The target is an alpha/beta hydrolase from Actinomycetes: MVSGNPTIVLVHGAFADGSGFNAVAKRLVADGHPVVAAPNPLRGLAFDAAQVRALLDSIEGPIVLVGHSYGGAVISTAAAGNTKVKALVYLAAFVPETGESAQALVEKFPGSTVGESLKPVPLPDGQVDLYIDPKVFHPHFAADVSAEEAAFYSITQRPATGAALGEPATGPQAWHTIPNYNLISGADRIIPPATQEFMAQRSGAKTQVVEGASHMVFVSRPGAAVGLIETAVREQTSIR

The starting binder is a nanobody (VHH): EVQLVESGGGLVQAGGSLRLSCVASGISLKHSILAWYRQPPGNERDWVATIMGRGTNYADSVKGRFTVSRDNAKNTLYLQMNSLEPEDTATYYCWDYNRPIWGQGTLVTVSS

A model of the two together, with the target as the first chain:
């Protein structure tokens, strides 16, 4: 049994960056946890997962691994076979099975507005960066966040490639063997709540629903995100 | 082999309509993020429309006049272009963002 505080690793999704975690990270640090906000390239699911896996390998001691949105797909692949990862925490996130892509999951149930929100930027290599159009970011991505804050997050978002969004998950998915927790954003217009509920039930997650929350639930309701993360810490790691 | 083949271009008078098609072979378009782009003579390719699932988005210059749709049974992407203007003259391309492949293009010429 490993003792001491686990390292909490935070993995952002598409159309976001690490700054969305500021409030969550500040609270976790204040509670005595080591915290890392992982870079997520958003170039391809296997590539992104390999980058996060390298970071996980560099960390000593137990890990609680947190993913938002597309970051949920990344952590599900990255953590497979890593015995230091004691819990997975999904925040308004994808939880794919092998063979599923984020894009296919978004389409599984009706209600997503992501498709009408996309703005493309073609890249020289023929790939395409996809952004959430800043003009519609607030009502679609961050409806329960203040307009001022949502405007800043729209400016700092990182794009995902179309290839990354369509790439199926490969290999074993970590949620089959690692206990998992799921925070469902109850008014999410990016990943419909029904889609989140389907994935959480399939993965056997300890699940909480935040009624009225947008896709940026960890920004608008940081206490709920911190609470679930700390529950995962208490239940899956030895703390004295 | 994966191919996207556009058709339906031609010469049309201002105010007229055209319907472009993009037929895929070698892949299913069902779960693709698909787009229409156009390249006016001597200019860069400009984004026209994107479709993902049932969601669509349009460039401001075509909003309200153009409609993108797809028929998954026919593995075909469509662009309905209404109220055409001379500035809509371009070669129109379909694009699959997930597999970064382009079609060959279909020429639309709008005359006054």
């Amino acid at each position: 049994m490993v003792s001491g505080n686990p390292t909490i690793v935070l993995v952002h999704g598409a159309f976001a960056d690490g700054s969305g975690f500021n409030a969550v990270a500040k609270r976790l640090v204040a509670d005595g946890h080591p915290v890392v906000a992982a870079p997520n390239p958003l170039r391809g699911l296997a590539f992104d997962a390999a980058q996060v896996r390298a970071l996980l390998d560099s960390i000593e001691g137990p890990i609680v691994l947190v993913g938002h949105s597309y970051g949920g797909a990344v952590i599900s692949t990255a953590a497979a076979g890593n015995t230091k990862v004691k819990a997975l925490v999904y925040l308004a996130a994808f939880v794919p099975e092998t063979g599923e892509s984020a894009q296919a999951l978004v389409e599984k149930f009706p209600g997503s507005t992501v498709g009408e929100s996309l703005k493309p930027v073609p890249l020289p290599d023929g790939q395409v960066d996809l952004y959430i159009d800043p003009k519609v970011f607030h009502p679609h991505f961050a409806a329960d966040v203040s307009a001022e804050e949502a405007a800043f997050y729209s400016i700092t978002q990182r794009p995902a490639t179309g290839a990354a969004l369509g790439e199926p998950a490969t290999g074993p998915q970590a949620w089959h063997t690692i206990p998992n927790y799921n925070l469902i954003s109850g008014a999410d217009r990016i990943i419909p709540p029904a889609t989140q509920e389907f994935m959480a039930q399939r993965s056997g997650a300890k699940t909480q629903v935040v009624e009225g929350a947008s896709h940026m639930v960890f920004v608008s309701r940081p206490g709920a995100a911190v609470g679930l993360i700390e529950t995962a810490v208490r239940e899956q790691t030895s703390i004295r | 082999e994966v191919q996207l083949v556009e058709s339906g271009g031609g010469l049309v008078q201002a105010g007229g309509s055209l319907r472009l098609s993009c037929v895929a072979s070698g892949i299913s378009l069902k779960h693709s993020i698909l787009a229409w782009y156009r390249q006016p003579p001597g200019n860069e390719r400009d984004w026209v429309a994107t479709i993902m699932g049932r969601g669509t988005n349009y460039a401001d210059s075509v909003k309200g006049r153009f409609t993108v749709s797809r028929d998954n049974a026919k593995n075909t992407l469509y662009l309905q272009m209404n109220s055409l203007e001379p500035e809509d003259t371009a070669t129109y391309y379909c694009w699959d963002y997930n597999r970064p492949i382009w079609g060959q293009g279909t020429l639309v010429t709008v005359s006054s």

The site includes helical target residues such as Gln103, Glu107, Glu116, Leu165 and Gly166, and strand residues such as Leu118, Pro120, Val128 and Leu130. Numbering is sequential along each chain, not by an antibody scheme. Every binder residue named here is numbered 100 or lower, and every target residue 101 or higher.

All structures and binding outcomes below are predicted, and none has been measured. Each trial mutates the incumbent, the best design so far, and is compared with it.

Trial 1. What do Thr56Asn and Asn57Ile, both in CDR2, do to binding?

Prediction: They are predicted to diminish binding sharply, and no reliable pose emerges. Thr56 only grazes the target, but Asn57 rests against Glu116 and hydrogen-bonds to the Leu118 backbone. An isoleucine side chain cannot make that bond, which may explain the loss.

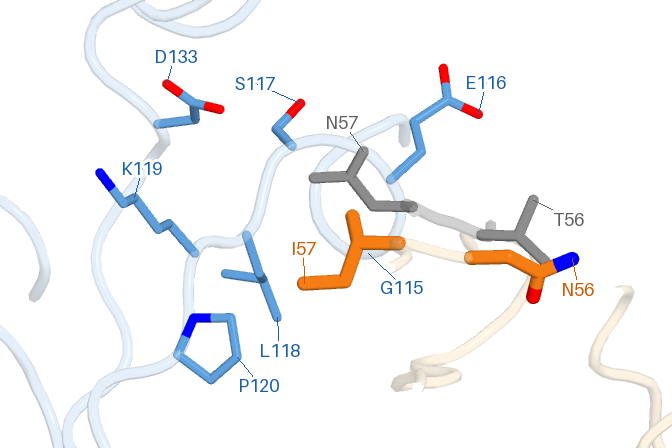
Asn57Ile and Thr56Asn near target Glu116 and Leu118, with old side chains gray, new ones orange and target residues blue. The close-ups each come from a single predicted structure, whose polar contacts are dashed; the text counts only contacts that most of the models share.

Trial 2. How does Ile33Tyr in CDR1 fare alongside Gly53Ser and Thr56Ser in CDR2?

Prediction: The variant is expected to be a much weaker binder, with no dependable placement on the target. In the incumbent, Ile33 packs against Gln103 and Leu165, and the Gly53 backbone hydrogen-bonds to Glu107. Added bulk at either position could crowd the interface.

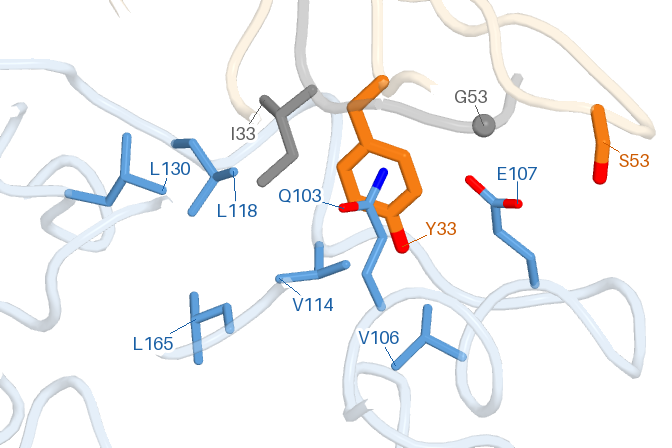
Ile33Tyr and Gly53Ser near target Gln103, Glu107 and Leu165.

Trial 3. What follows from Ser32Arg in CDR1 and Gly55Ser in CDR2?

Prediction: Predicted affinity falls. Arg32, like the serine, only brushes Gln103. Ser55 settles against Gly115 and Ile33 reaches Leu118, but the His31 backbone loses its hydrogen bond to Gln103. The added packing apparently fails to cover the cost.

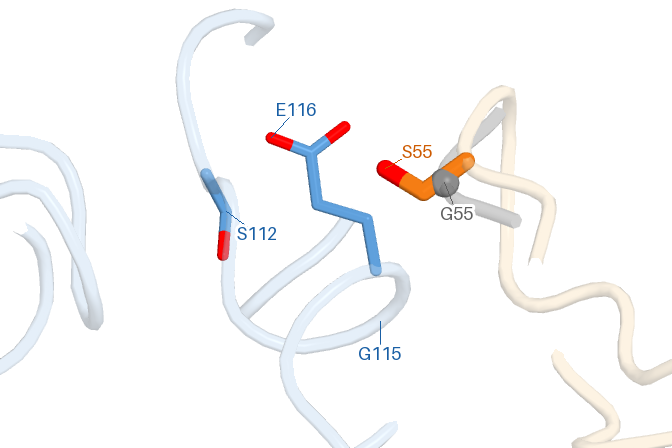
Gly55Ser near target Gly115 and Glu116.

Trial 4. What about Ile33Leu in CDR1, with Met52Asn and Gly55Asp in CDR2?

Prediction: The set is predicted to destabilize the complex severely, leaving its geometry uncertain. Met52 normally lies against Gln103, Val114 and Gly115, a largely nonpolar contact poorly suited to a short, polar asparagine. Asp55 could also be repelled by Glu116, and leucine may not fit as Ile33 does.

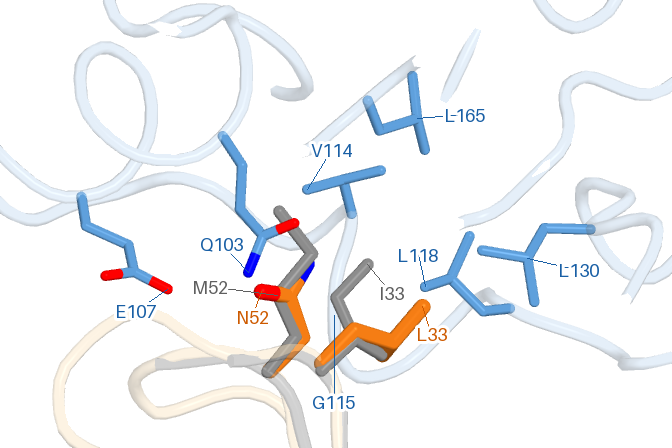
Met52Asn and Ile33Leu, superimposed on the incumbent, near target Gln103, Val114 and Leu165.

Trial 5. How does the binder respond to Asn57His in CDR2 and Asn98Thr in CDR3?

Prediction: It is expected to be a weaker binder. His57 trades the Leu118 backbone hydrogen bond for bonds to the Glu116 backbone and Asp133. Thr98 keeps Asn98's packing on Gly166 but drops its bonds to Gln103 and the Gly162 backbone. Either change could be responsible.

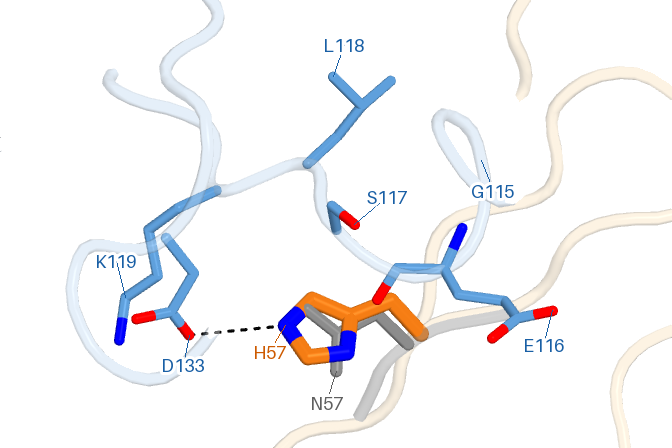
Asn57His near target Glu116, Leu118 and Asp133.

Trial 6. What happens with Thr56His in CDR2, plus Trp95Leu and Asn98Leu in CDR3?

Prediction: These mutations are predicted to boost binding, and the variant becomes the incumbent. Leu98 replaces asparagine's hydrogen bonds with packing across Ala163, Gly166 and Glu167, while Met52 gains Leu118. His56 remains peripheral. Leu95 only skims Val128, whereas tryptophan lay against it and Gly126, and Tyr97 loses Pro120. With gains and losses mixed, no single mutation can be credited.

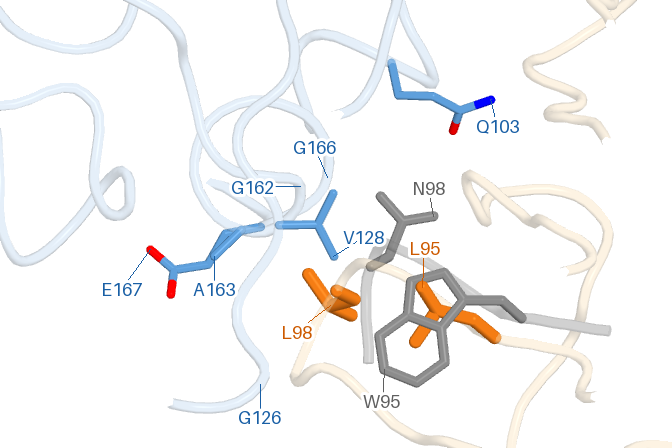
Asn98Leu and Trp95Leu near target Val128, Ala163, Gly166 and Glu167.

Trial 7. Where do Arg54Pro in CDR2, and Leu95Pro and Leu98Phe in CDR3, take the design?

Prediction: Predicted affinity falls steeply. Phe98 covers the same residues as leucine, but neither proline keeps a lasting contact with the target. Arg54's hydrogen bonds to the Glu107 and Phe109 backbones disappear, and proline's rigid ring may also distort either loop.

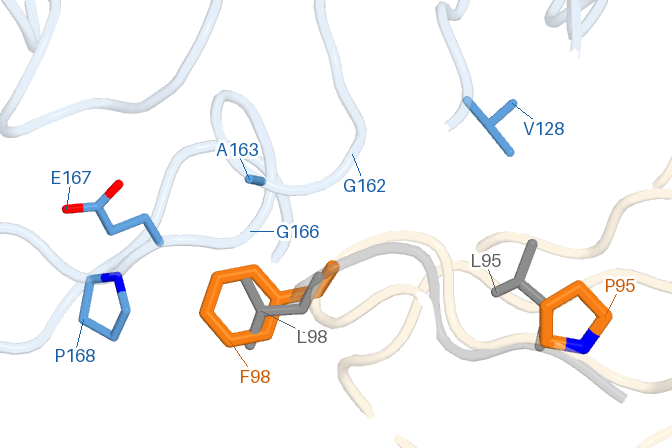
Leu98Phe and Leu95Pro near target Val128, Ala163 and Gly166.

Trial 8. What is the effect of His56Thr in CDR2 with Leu98Ser in CDR3?

Prediction: Predicted affinity is essentially unchanged, so the incumbent stays. Either residue at 56 merely grazes Gly115 and Glu116. Ser98 gives up most of leucine's packing, while His31 gains a hydrogen bond to Glu107. A large nonpolar side chain at 98 therefore seems dispensable.

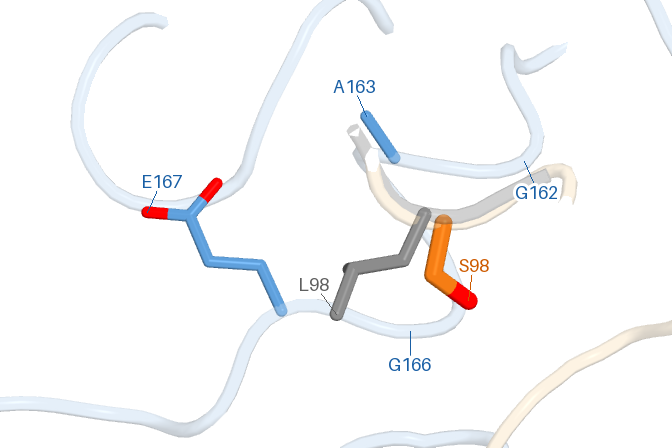
Leu98Ser near target Gly162, Ala163 and Gly166.

Trial 9. How do Met52Arg and Arg54Lys in CDR2 combine with Leu98Lys in CDR3?

Prediction: A much weaker binder is expected, and no trustworthy pose is found. Arginine would bring charge to where Met52 meets Val114 and Leu118. Lys54 keeps its charge but lacks the broad guanidinium group suited to binding backbone carbonyls, and Lys98 replaces nonpolar packing. Any of these could contribute.

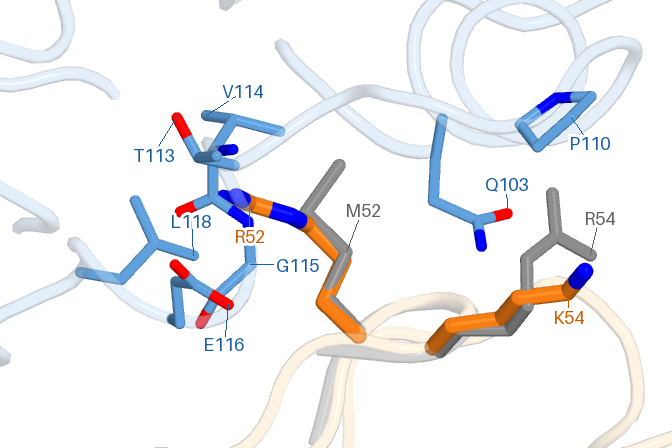
Met52Arg and Arg54Lys, superimposed on the incumbent, near target Pro110, Val114 and Leu118.

Trial 10. What comes of Leu95Trp and Leu98Thr, both in CDR3?

Prediction: The pair is predicted to stabilize the complex and is carried forward. The restored Trp95 reaches Gly126, plausibly because its large ring spans a gap that leucine leaves. Thr98 packs only against Gly166, and Met52 loses Gly115. Thr98's presence here hints that His57 was the liability in trial 5, though the backgrounds differ.

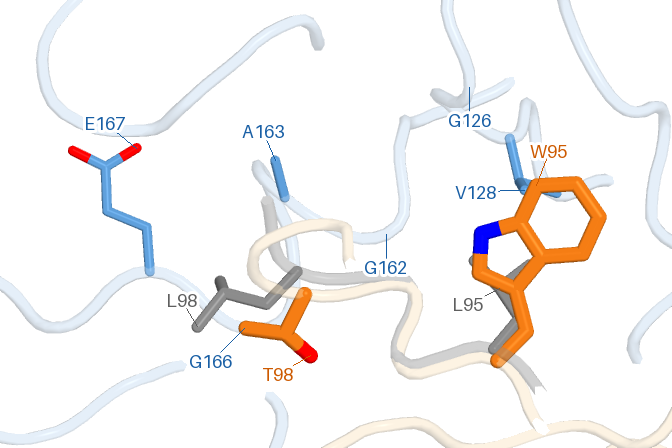
Leu98Thr and Leu95Trp near target Gly126, Val128 and Gly166.

Trial 11. What results from Ser32Glu in CDR1, with Tyr97Leu and Thr98Trp in CDR3?

Prediction: They are predicted to diminish binding greatly, and the binder cannot be placed with confidence. Leucine may not reproduce the Tyr97 ring's packing against Val128 and Leu130. Tryptophan may be too large beside Gly166, and Glu32 adds charge where serine only brushes Gln103.

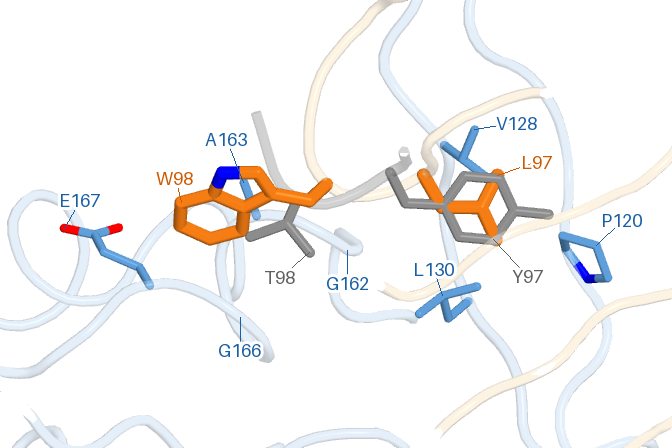
Thr98Trp and Tyr97Leu near target Val128, Leu130 and Gly166.

Trial 12. How do Gly55Tyr and His56Tyr in CDR2 affect the complex?

Prediction: They are predicted to destabilize it heavily, with no reliable pose. Both original residues make only glancing contact with Gly115 and Glu116, so lost contacts explain little. Two large rings may not fit, or the loop may need glycine's flexibility.

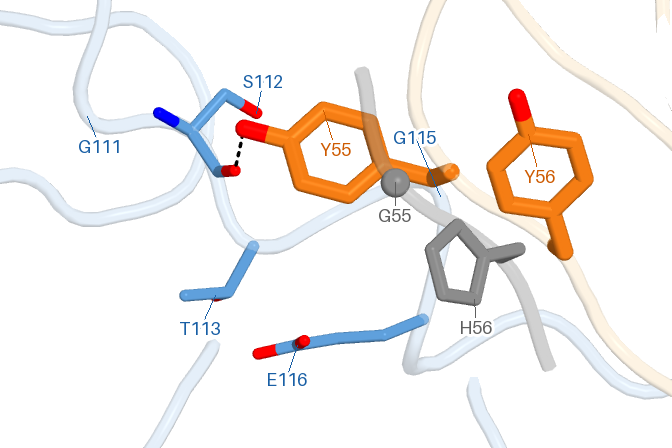
Gly55Tyr and His56Tyr near target Gly115 and Glu116.

Trial 13. What do His31Ser in CDR1 and Tyr97Gln in CDR3 bring?

Prediction: Predicted affinity falls. Ser31 loses histidine's packing on Ala104 and its hydrogen bond to Glu107, while Gln97 keeps Val128 but loses Leu130. Elsewhere, Asn57 loses a bond to the Glu116 backbone, though Gly53 gains one to Glu107. Both replacements appear to cover less of the target than the rings did.

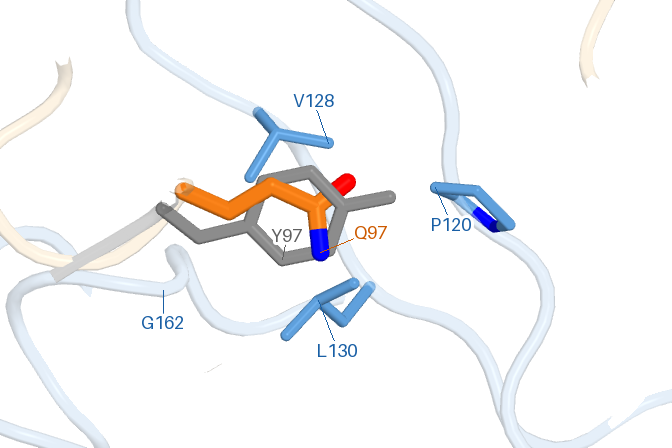
Tyr97Gln near target Val128 and Leu130.

Trial 14. What happens when CDR2 takes Arg54Met, His56Thr and Asn57His?

Prediction: The variant is expected to be a far weaker binder. Met54 cannot make arginine's hydrogen bonds, Thr56 has no lasting contact, and His57 bonds to Glu107 instead of the Glu116 and Leu118 backbones. The binder shifts, with framework Tyr37 and Trp47 leaving Pro122 and Pro120. This suggests that the original CDR2 bonds help position the whole nanobody.

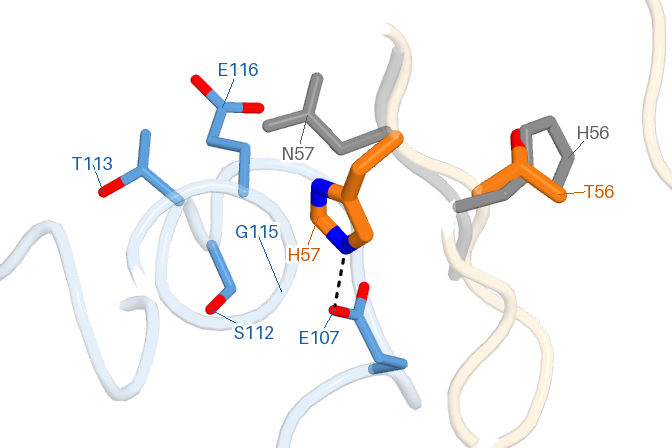
Asn57His and His56Thr, with the two designs superimposed, near target Glu107, Gly115 and Glu116.

Trial 15. How do His31Phe and Ser32Gly in CDR1 fare?

Prediction: The pair is predicted to diminish binding. Phe31 still packs against Ala104 but cannot hydrogen-bond to Glu107, and Arg54 loses its bond to the Glu107 backbone. Position 32 still only brushes Gln103. Histidine's polarity seems useful, although glycine could also loosen the loop.

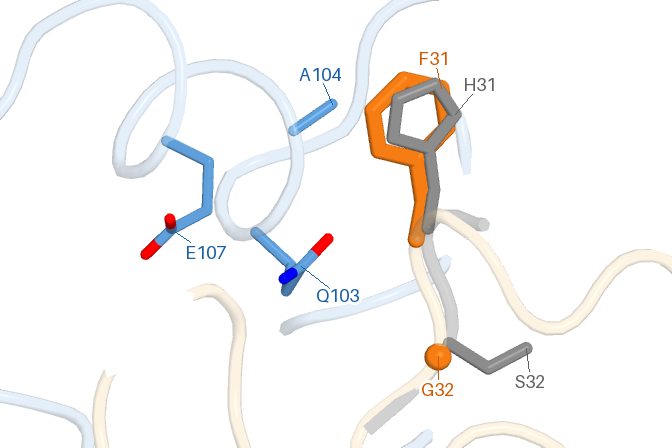
His31Phe and Ser32Gly near target Gln103, Ala104 and Glu107.

Trial 16. What do Lys30Arg in CDR1 and Thr50Leu in CDR2 do?

Prediction: Predicted affinity rises, and the variant becomes the incumbent. Thr50 only grazed Pro120, whereas Leu50 packs against it and Leu118, a natural nonpolar match. Lys30 lightly touched Glu107, while Arg30 bonds through its backbone to Gln103. His31 gains Ser101 and Pro168, and Met52 loses Gln103. The two mutations' contributions cannot be separated.

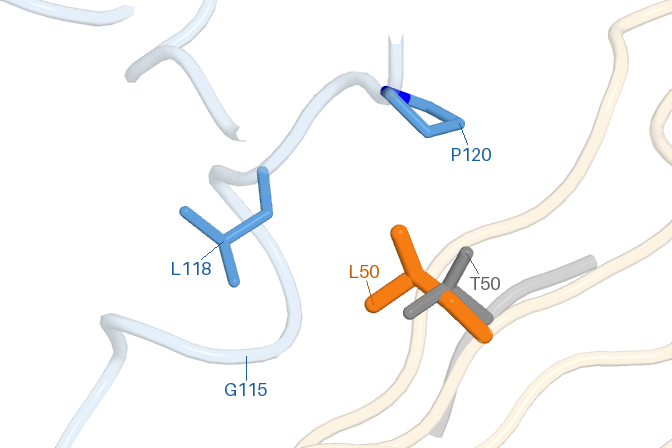
Thr50Leu near target Leu118 and Pro120.

The best design overall comes from trial 16. It carries Lys30Arg, Thr50Leu, Thr56His and Asn98Thr, has a confidently modelled interface, and is expected to be a much stronger binder than the starting nanobody.

Its sequence is: EVQLVESGGGLVQAGGSLRLSCVASGISLRHSILAWYRQPPGNERDWVALIMGRGHNYADSVKGRFTVSRDNAKNTLYLQMNSLEPEDTATYYCWDYTRPIWGQGTLVTVSS

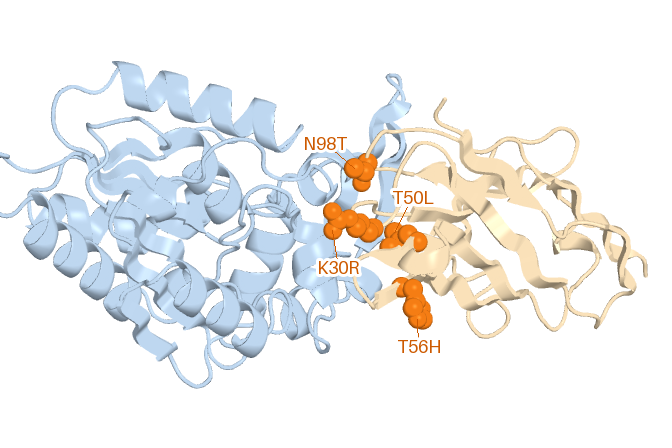
The final complex, with the target pale blue, the binder pale orange and side chains that differ from the start as orange spheres.

What does this target want from a binder? The predictions favor nonpolar and aromatic cover for its strands. Binder Ile33, Leu50 and Met52 meet the patch formed by target Val114, Leu118, Pro120, Leu130 and Leu165. Trp95 and Tyr97 lie against Val128, and framework Tyr37 and Trp47 rest on Pro122 and Pro120.

Around that packing, they favor hydrogen-bonding side chains: His31 toward target Ser101 or Glu107, Arg54 toward the backbone around Glu107, and Asn57 toward the Glu116 and Leu118 backbones. Arg30 accompanies a predicted gain, though its bond uses the backbone. Position 98 appears tolerant, with threonine sufficient beside Gly166, and position 56 accepts histidine or threonine.

The predictions argue against polar or charged residues at 52, prolines at 54 and 95, losing the ring at 97, and replacing Ile33, Gly53 or Gly55. Because every trial combines mutations, each of these preferences is an inference.